An arginine on a helix of bacterial ribonuclease H marks this binding site, with more positive side chains and a patch of aromatic and aliphatic ones nearby. The starting design is a 64-residue minibinder that meets the site with two helices. All structures and binding changes here come from a computational assessment of predicted interfaces, not from measurement.

Target: MCNDLYLFTDGSVNPQSKVGYGAFLCLSSLSISLEEAKSRVKLNRFENTSSTKLELQILLLALNEIDSDNCHVIVYTDSQNIIGLPGRRERFEKNDYRSKNGKLIANHELYQEFYRLTDRLKCEFVKVEGHKASGQKDHVDQYFTLVDRATRAALRKGR

Starting design: SLEAAIRLTRSLIRFWRRQIAAVQAKHGPEGDGKEARDKLDEKEFVLEDDQETLAKLLAIRAAQ

Modelled complex:
Amino acid sequence: MCNDLYLFTDGSVNPQSKVGYGAFLCLSSLSISLEEAKSRVKLNRFENTSSTKLELQILLLALNEIDSDNCHVIVYTDSQNIIGLPGRRERFEKNDYRSKNGKLIANHELYQEFYRLTDRLKCEFVKVEGHKASGQKDHVDQYFTLVDRATRAALRKGR
Amino acid sequence: SLEAAIRLTRSLIRFWRRQIAAVQAKHGPEGDGKEARDKLDEKEFVLEDDQETLAKLLAIRAAQ
């Protein structure tokens, strides 16, 4: 039986090279020390991606690593694209993931996988505000900062 | 709440408009290649969906 999981995801992309790094942190409790949480951050390198695509790619990778069905996963993200996805399902499915010109929407397979996983895992999405001053950060903001910093550090090294 | 949903939807609309403008600045208003056109097509679909959502939310507020 799976209790709540707290998932933090973020990504950073070099728009020139189109290489990016996504990172995620999955916690069973929000009382874990920042030192322990930092050690659990996972990174993945992606090629030929973009900021919005990468944010979705790392989220899907993280959700696929959760083996239990019907876990309640609380996802913390600053991605406007991801925050909008639950409400967009009806339009995508009504149109069979096609634009008004009849072509399949770019990244449609990622959107389909998002809905498959969120049907299995009972996801809740929480928008995290980026760019807070460090004195204004709460505990959730601190965990998100670990993930954000990991992606930026990885991108700088991979340049 | 209804007001929170309206604020979120307006924020999404502004975000997608900026994204579209950024692609157009690099690649022209119609996109200068398959990749750019596909990006614009996807973003325009999403923008139109958010605009429709906002219209529905505003209609609900007006009926209260």
């Amino acid at each position: 039986m799976c209790n709540d999981l707290y998932l933090f995801t973020d990504g950073s992309v070099n728009p020139q090279s189109k290489v990016g790094y996504g990172a995620f942190l999955c916690l069973s409790s929000l009382s874990i020390s920042l030192e322990e949480a930092k050690s659990r951050v996972k990174l993945n390198r992606f090629e030929n991606t973009s900021s919005t695509k990468l944010e979705l790619q790392i989220l899907l990778l993280a959700l696929n690593e959760i083996d239990s069905d019907n876990c309640h996963v609380i996802v913390y993200t600053d991605s406007q694209n991801i925050i909008g996805l639950p409400g967009r399902r009806e339009r995508f499915e009504k149109n069979d993931y096609r634009s008004k010109n009849g072509k399949l929407i770019a990244n449609h397979e990622l959107y389909q996988e998002f809905y498959r996983l969120t049907d299995r895992l009972k996801c809740e999405f929480v928008k995290v505000e980026g760019h807070k001053a460090s004195g204004q950060k709460d505990h959730v903001d601190q965990y998100f900062t670990l993930v954000d910093r990991a992606t930026r550090a990885a991108l700088r090294k991979g340049r | 709440s209804l007001e929170a949903a309206i604020r979120l939807t307006r924020s999404l609309i502004r975000f997608w408009r900026r994204q579209i403008a950024a692609v157009q600045a690099k690649h022209g208003p119609e996109g200068d290649g398959k990749e750019a056109r596909d990006k614009l097509d996807e973003k325009e679909f999403v923008l139109e969906d958010d605009q429709e959502t906002l219209a529905k939310l505003l209609a609900i507020r007006a009926a209260q």

The first design makes the replacement E48V in the binder's second helix, where E48 forms a salt bridge with target K100. It is predicted to diminish binding. The variant cannot be placed reliably on the target, but losing a negative charge beside that lysine is a plausible cause. The starting design remains the current lead.

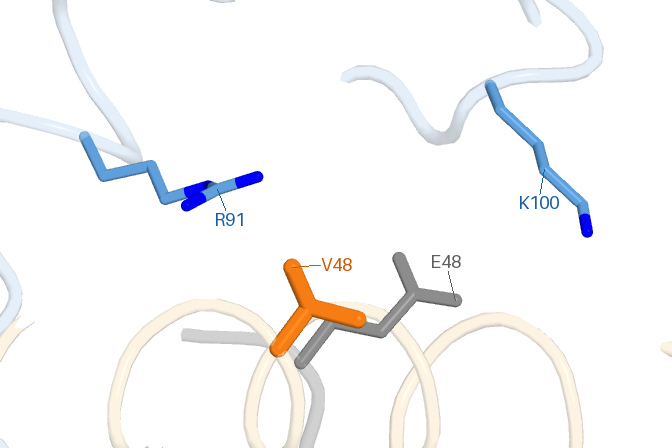
E48V is shown with target R91 and K100, with the old side chain in gray, the new one in orange and target residues in blue. Only one of the repeated predictions is pictured each time, with dashes for its possible hydrogen bonds; the text counts only contacts that most of the models share.

V46W replaces a valine on the same helix that rests against target R88. Predicted affinity is lower. No dependable binding position emerges; tryptophan's double ring may be too bulky for the space available.

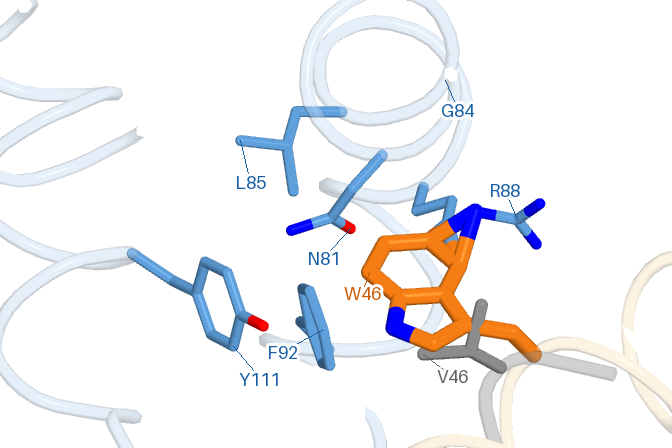
V46W is shown with target N81, G84, L85, R88, F92 and Y111.

The next design pairs V46D with D49Q. Binder V46 touches target R88, while D49 lies against both R88 and R91 and forms salt bridges with them. The pair is predicted to be harmful, and its placement is uncertain. Putting a charge at a nonpolar contact and removing the salt bridges could each be costly, but their effects cannot be separated.

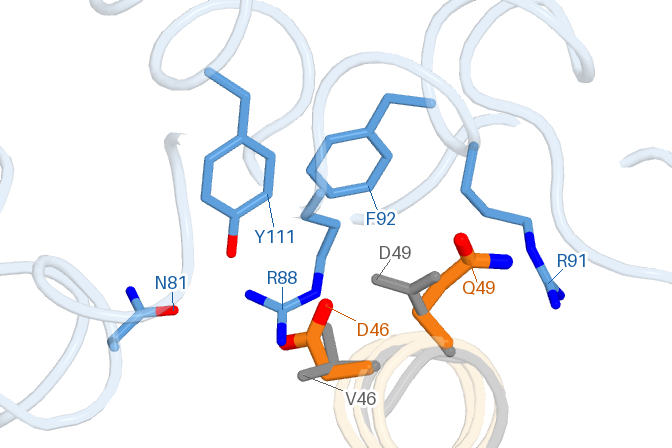
V46D and D49Q are laid onto the earlier design's pose, beside target N81, R88, R91, F92 and Y111.

In the first helix, Q19H replaces a glutamine that only grazes target T52. It is predicted to be harmless, with no gain. Histidine grazes the same threonine, which suggests that neither residue contributes much. The current lead keeps Q19.

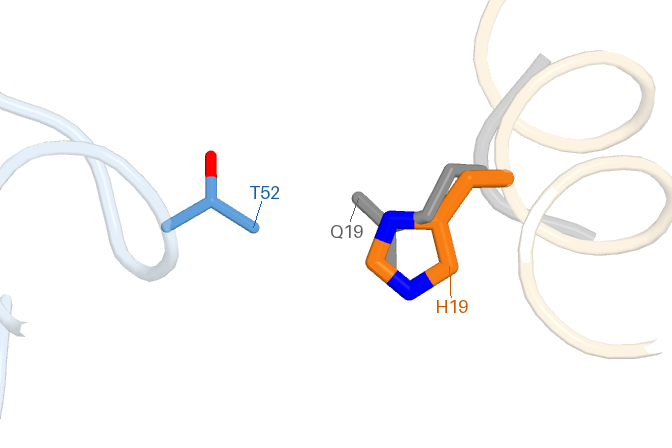
Q19H is shown with target T52.

L8S puts a small polar residue in place of a first-helix leucine that leans on target I83. Predicted affinity is about the same. The leucine contact may be dispensable, though the variant's position is too uncertain to say how serine sits. L8 stays.

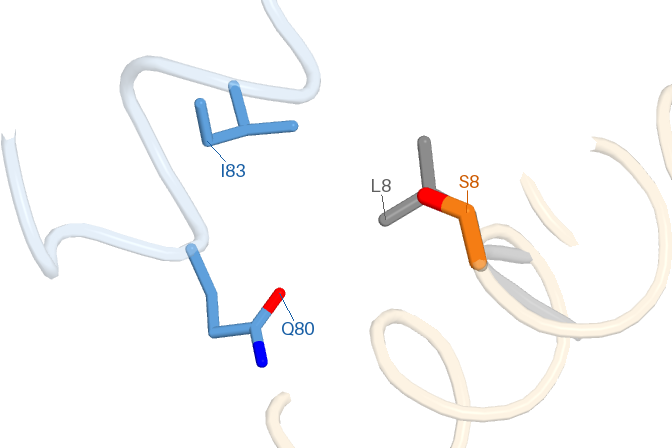
L8S is shown with target Q80 and I83.

W16Y and E42I change both helices at once. Binder W16 rests on target N81, while E42 lies against I105, A106 and Y111 and hydrogen-bonds to that tyrosine. The design is predicted to bind more tightly and becomes the current lead. Y16 hydrogen-bonds to N81, and I42 settles against target F92 and I105, a nonpolar surface that probably suits isoleucine better than a carboxylate. Elsewhere, binder V46 gains a backbone hydrogen bond with R88, and L8 leaves I83. This design alone cannot divide the credit between the replacements.

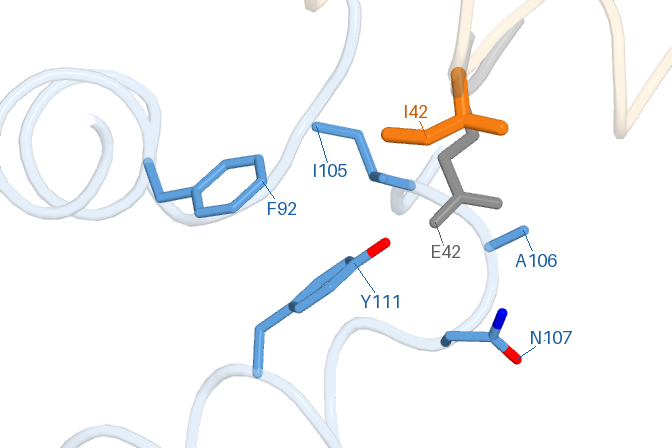
E42I is shown with target F92, I105, A106, N107 and Y111.

D41T and I42V alter neighbors in the second helix. D41 now only brushes target N101 and K103, while I42 contacts F92 and I105. Together they are predicted to destabilize the complex severely, and neither is kept. No trustworthy arrangement is found. Valine may be too short to cover the nonpolar patch, or the aspartate's charge may matter near K103.

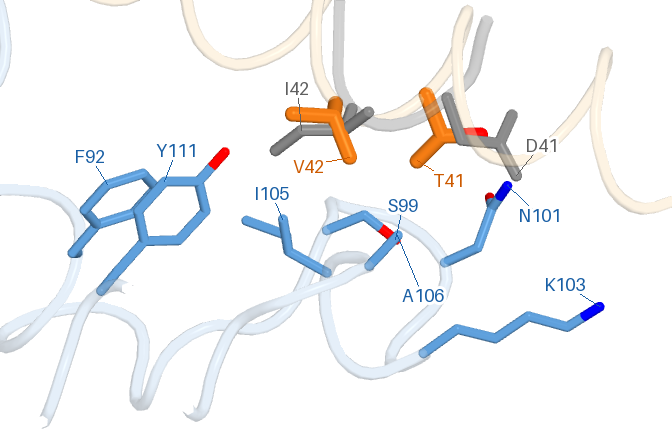
D41T and I42V are shown with target residues including F92, N101, K103 and I105.

S11A and D50A replace a first-helix serine that hydrogen-bonds to target Q80 and a second-helix aspartate that forms a salt bridge with R88. Predicted binding is essentially unchanged. Neither alanine holds a contact, and the binder shifts: its K34 moves from near target K103 to N48, T49 and K53, while its L12 leaves G84 and Y16 loses the bond to N81. The rearrangement may offset the lost bonds, so this is weak evidence that they are unimportant. The current lead stands.

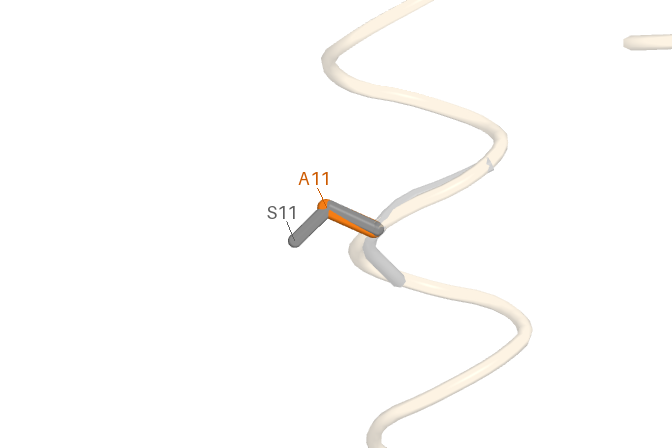
S11A is shown with the old binder laid onto the new pose and no target residue close enough to draw.

F15L replaces a first-helix phenylalanine lying across target Q80 and N81. The design is predicted to bind far more weakly and has no reliable placement. Leucine is also hydrophobic, so the ring's reach and flat face are probably what matter against these two amide-bearing residues.

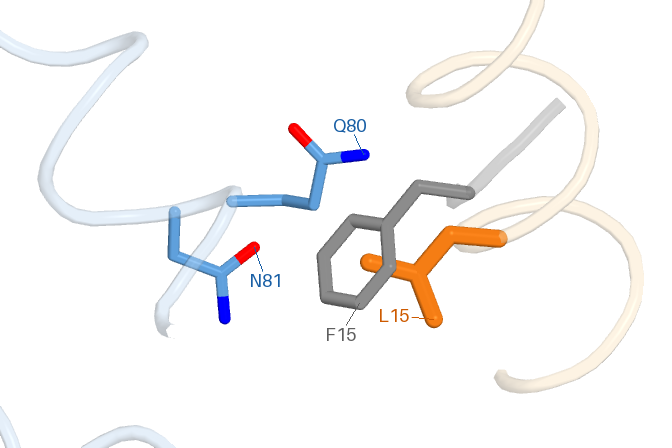
F15L is shown with target Q80 and N81.

V46F replaces the valine that touches target R88 and shares a backbone hydrogen bond with it. It is predicted to boost binding and joins the current lead. Phenylalanine keeps both interactions and also reaches target F92 and Y111. Binder D49 loses its salt bridge to R91, and K34 moves away from the like charge of target K103. A single ring seems to fill space that valine leaves open, without the bulk of tryptophan.

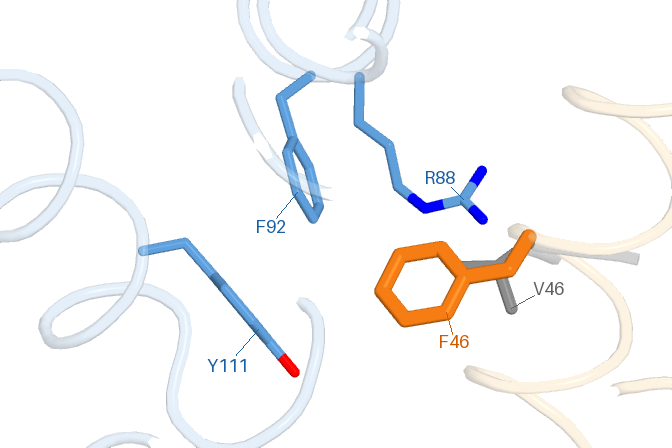
V46F is shown with target R88, F92 and Y111.

E35K reverses the charge of a second-helix glutamate that forms a salt bridge with target K18. It is predicted to be harmful. The new lysine sits near K18, so an attraction has probably become a repulsion.

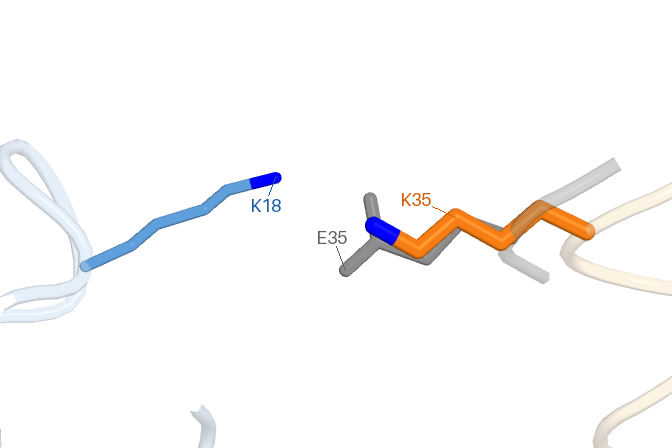
E35K is shown with target K18.

Y16W restores the starting residue where tyrosine hydrogen-bonds to target N81. Predicted affinity is lower. Tryptophan touches N81 without bonding to it, and an added contact between binder I42 and target Y111 does not make up the difference. This isolates position 16 and suggests that tyrosine's hydrogen bond is useful in itself.

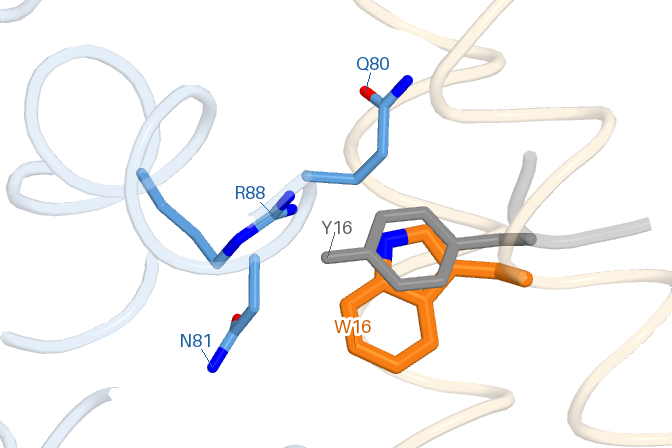
Y16W is shown with target Q80, N81 and R88.

Farther along the second helix, E52W replaces a glutamate paired with the charge of target R91. It is predicted to destabilize the complex. Tryptophan lies against the arginine, but that contact appears to be worth less than the salt bridge.

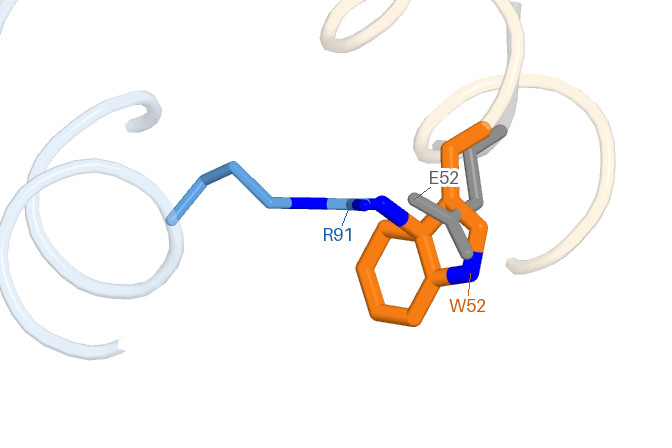
E52W is shown with target R91.

K43F replaces a second-helix lysine that only just reaches target T52. The design is predicted to bind far more tightly and becomes the current lead. F43 itself merely skims T52 and N81, so its direct contacts do not explain the size of the gain. Around it, binder I42 gains target Y111, F46 trades Y111 for N81, and L12 loses G84. The ring may help seat its neighbors, or removing a positive charge may help near this basic site.

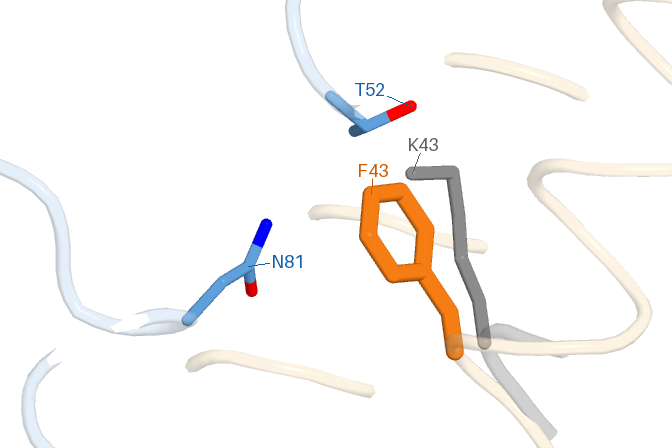
K43F is shown with target T52 and N81.

S11A now comes alone, at a serine with no lasting target contact in the current lead. It is predicted to be harmless but brings no benefit, and is not carried forward. Alanine makes no contact either, consistent with a position outside the working interface.

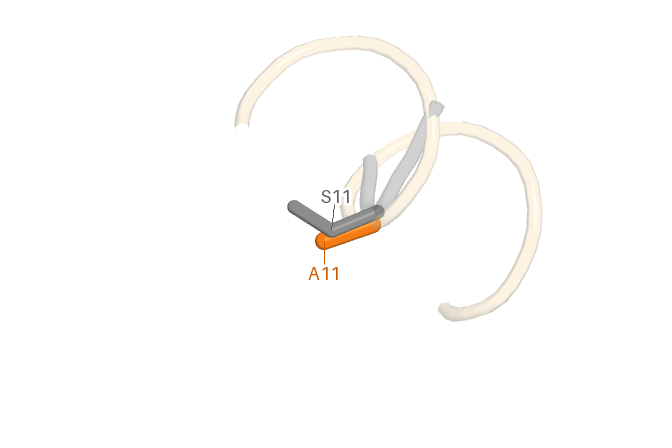
S11A is shown with no target residue near enough to draw.

Y16W is tried again, this time alongside F43, with the tyrosine still hydrogen-bonded to target N81. It is predicted to diminish binding sharply. Tryptophan again touches N81 without the bond. Binder F46 slips from N81 back to Y111, L12 regains G84, and D49 recovers its salt bridge with R91. The larger penalty suggests that the arrangement reached with F43 depends on Y16.

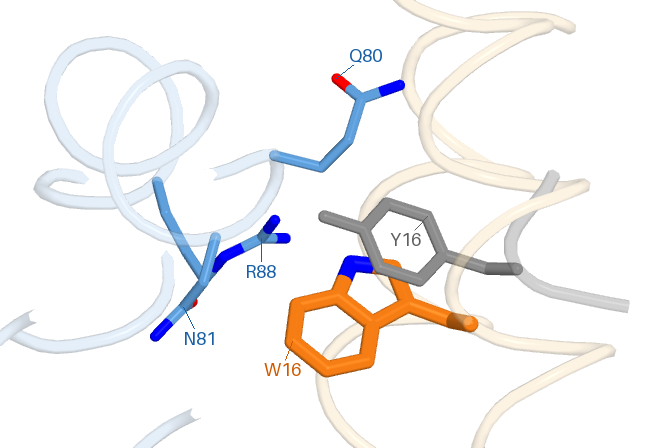
Y16W, in the design carrying F43, is shown with target Q80, N81 and R88.

A59R replaces an alanine near the end of the second helix that has no persistent contact with the target. Predicted affinity is about the same. Arginine finds no partner either, probably because it is too far from the site, and A59 stays.

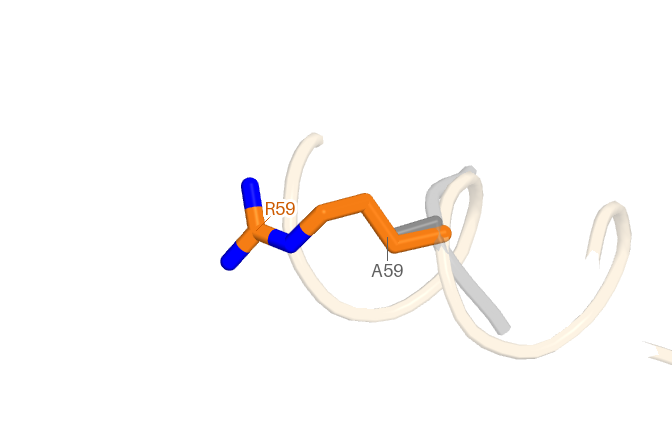
A59R is shown with no target residue close enough to draw.

A22G removes the methyl group of a first-helix alanine that also lacks a regular target contact. It is predicted to be neutral and is not kept. Glycine makes no contact, and its tendency to loosen helices has no evident effect on the prediction.

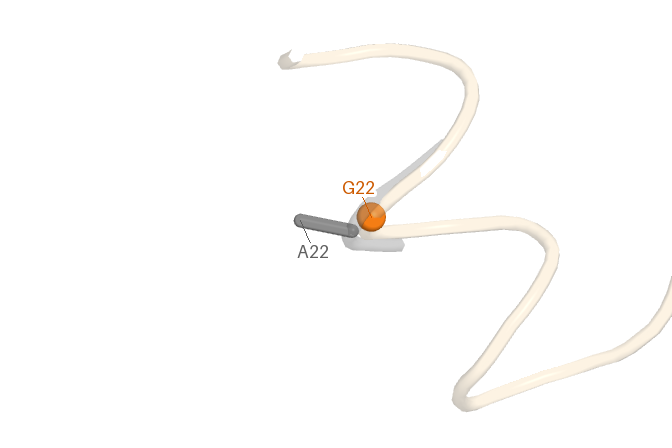
A22G is shown with no target residue in drawing range.

The best design overall carries W16Y, E42I, K43F and V46F. It is predicted to bind far more tightly than the starting design, and its interface is modelled with confidence.

Final design: SLEAAIRLTRSLIRFYRRQIAAVQAKHGPEGDGKEARDKLDIFEFFLEDDQETLAKLLAIRAAQ

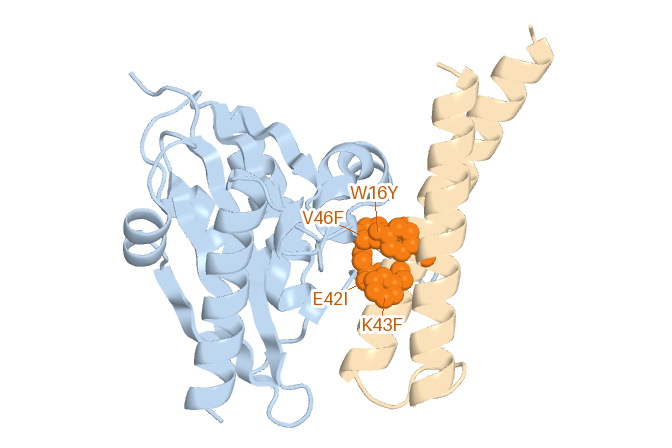
The whole final complex is shown with the target in pale blue, the binder in pale orange and the side chains that differ from the start as orange spheres.

Against this target, the predictions favor a nonpolar center on the binder's second helix. Isoleucine at 42 covers target F92, I105 and Y111; F45, never varied here, lies against R91, F92 and I105; and phenylalanine at 46 meets N81, R88 and F92. Phenylalanine is strongly preferred to lysine at 43, despite little direct contact. On the first helix, the predictions favor a phenylalanine at 15 against target Q80 and a tyrosine at 16 that hydrogen-bonds to N81.

Around that center, they favor acidic side chains facing the target's positive ones: binder E48 pairs with R91 and K100, and E52 with R91. Binder E44 also pairs with K100, and D49 and D50 with R88, though no design tests those three individually. Glutamate is preferred to lysine at 35, even though it ends up against target S50 rather than paired with K18. Binder positions 8, 11, 19, 22 and 59 tolerate the replacements tried. The predictions argue against tryptophan at 16 or 46, leucine at 15, the pairs D41T with I42V and V46D with D49Q, and trading the salt bridges at 48 or 52 for hydrophobic side chains.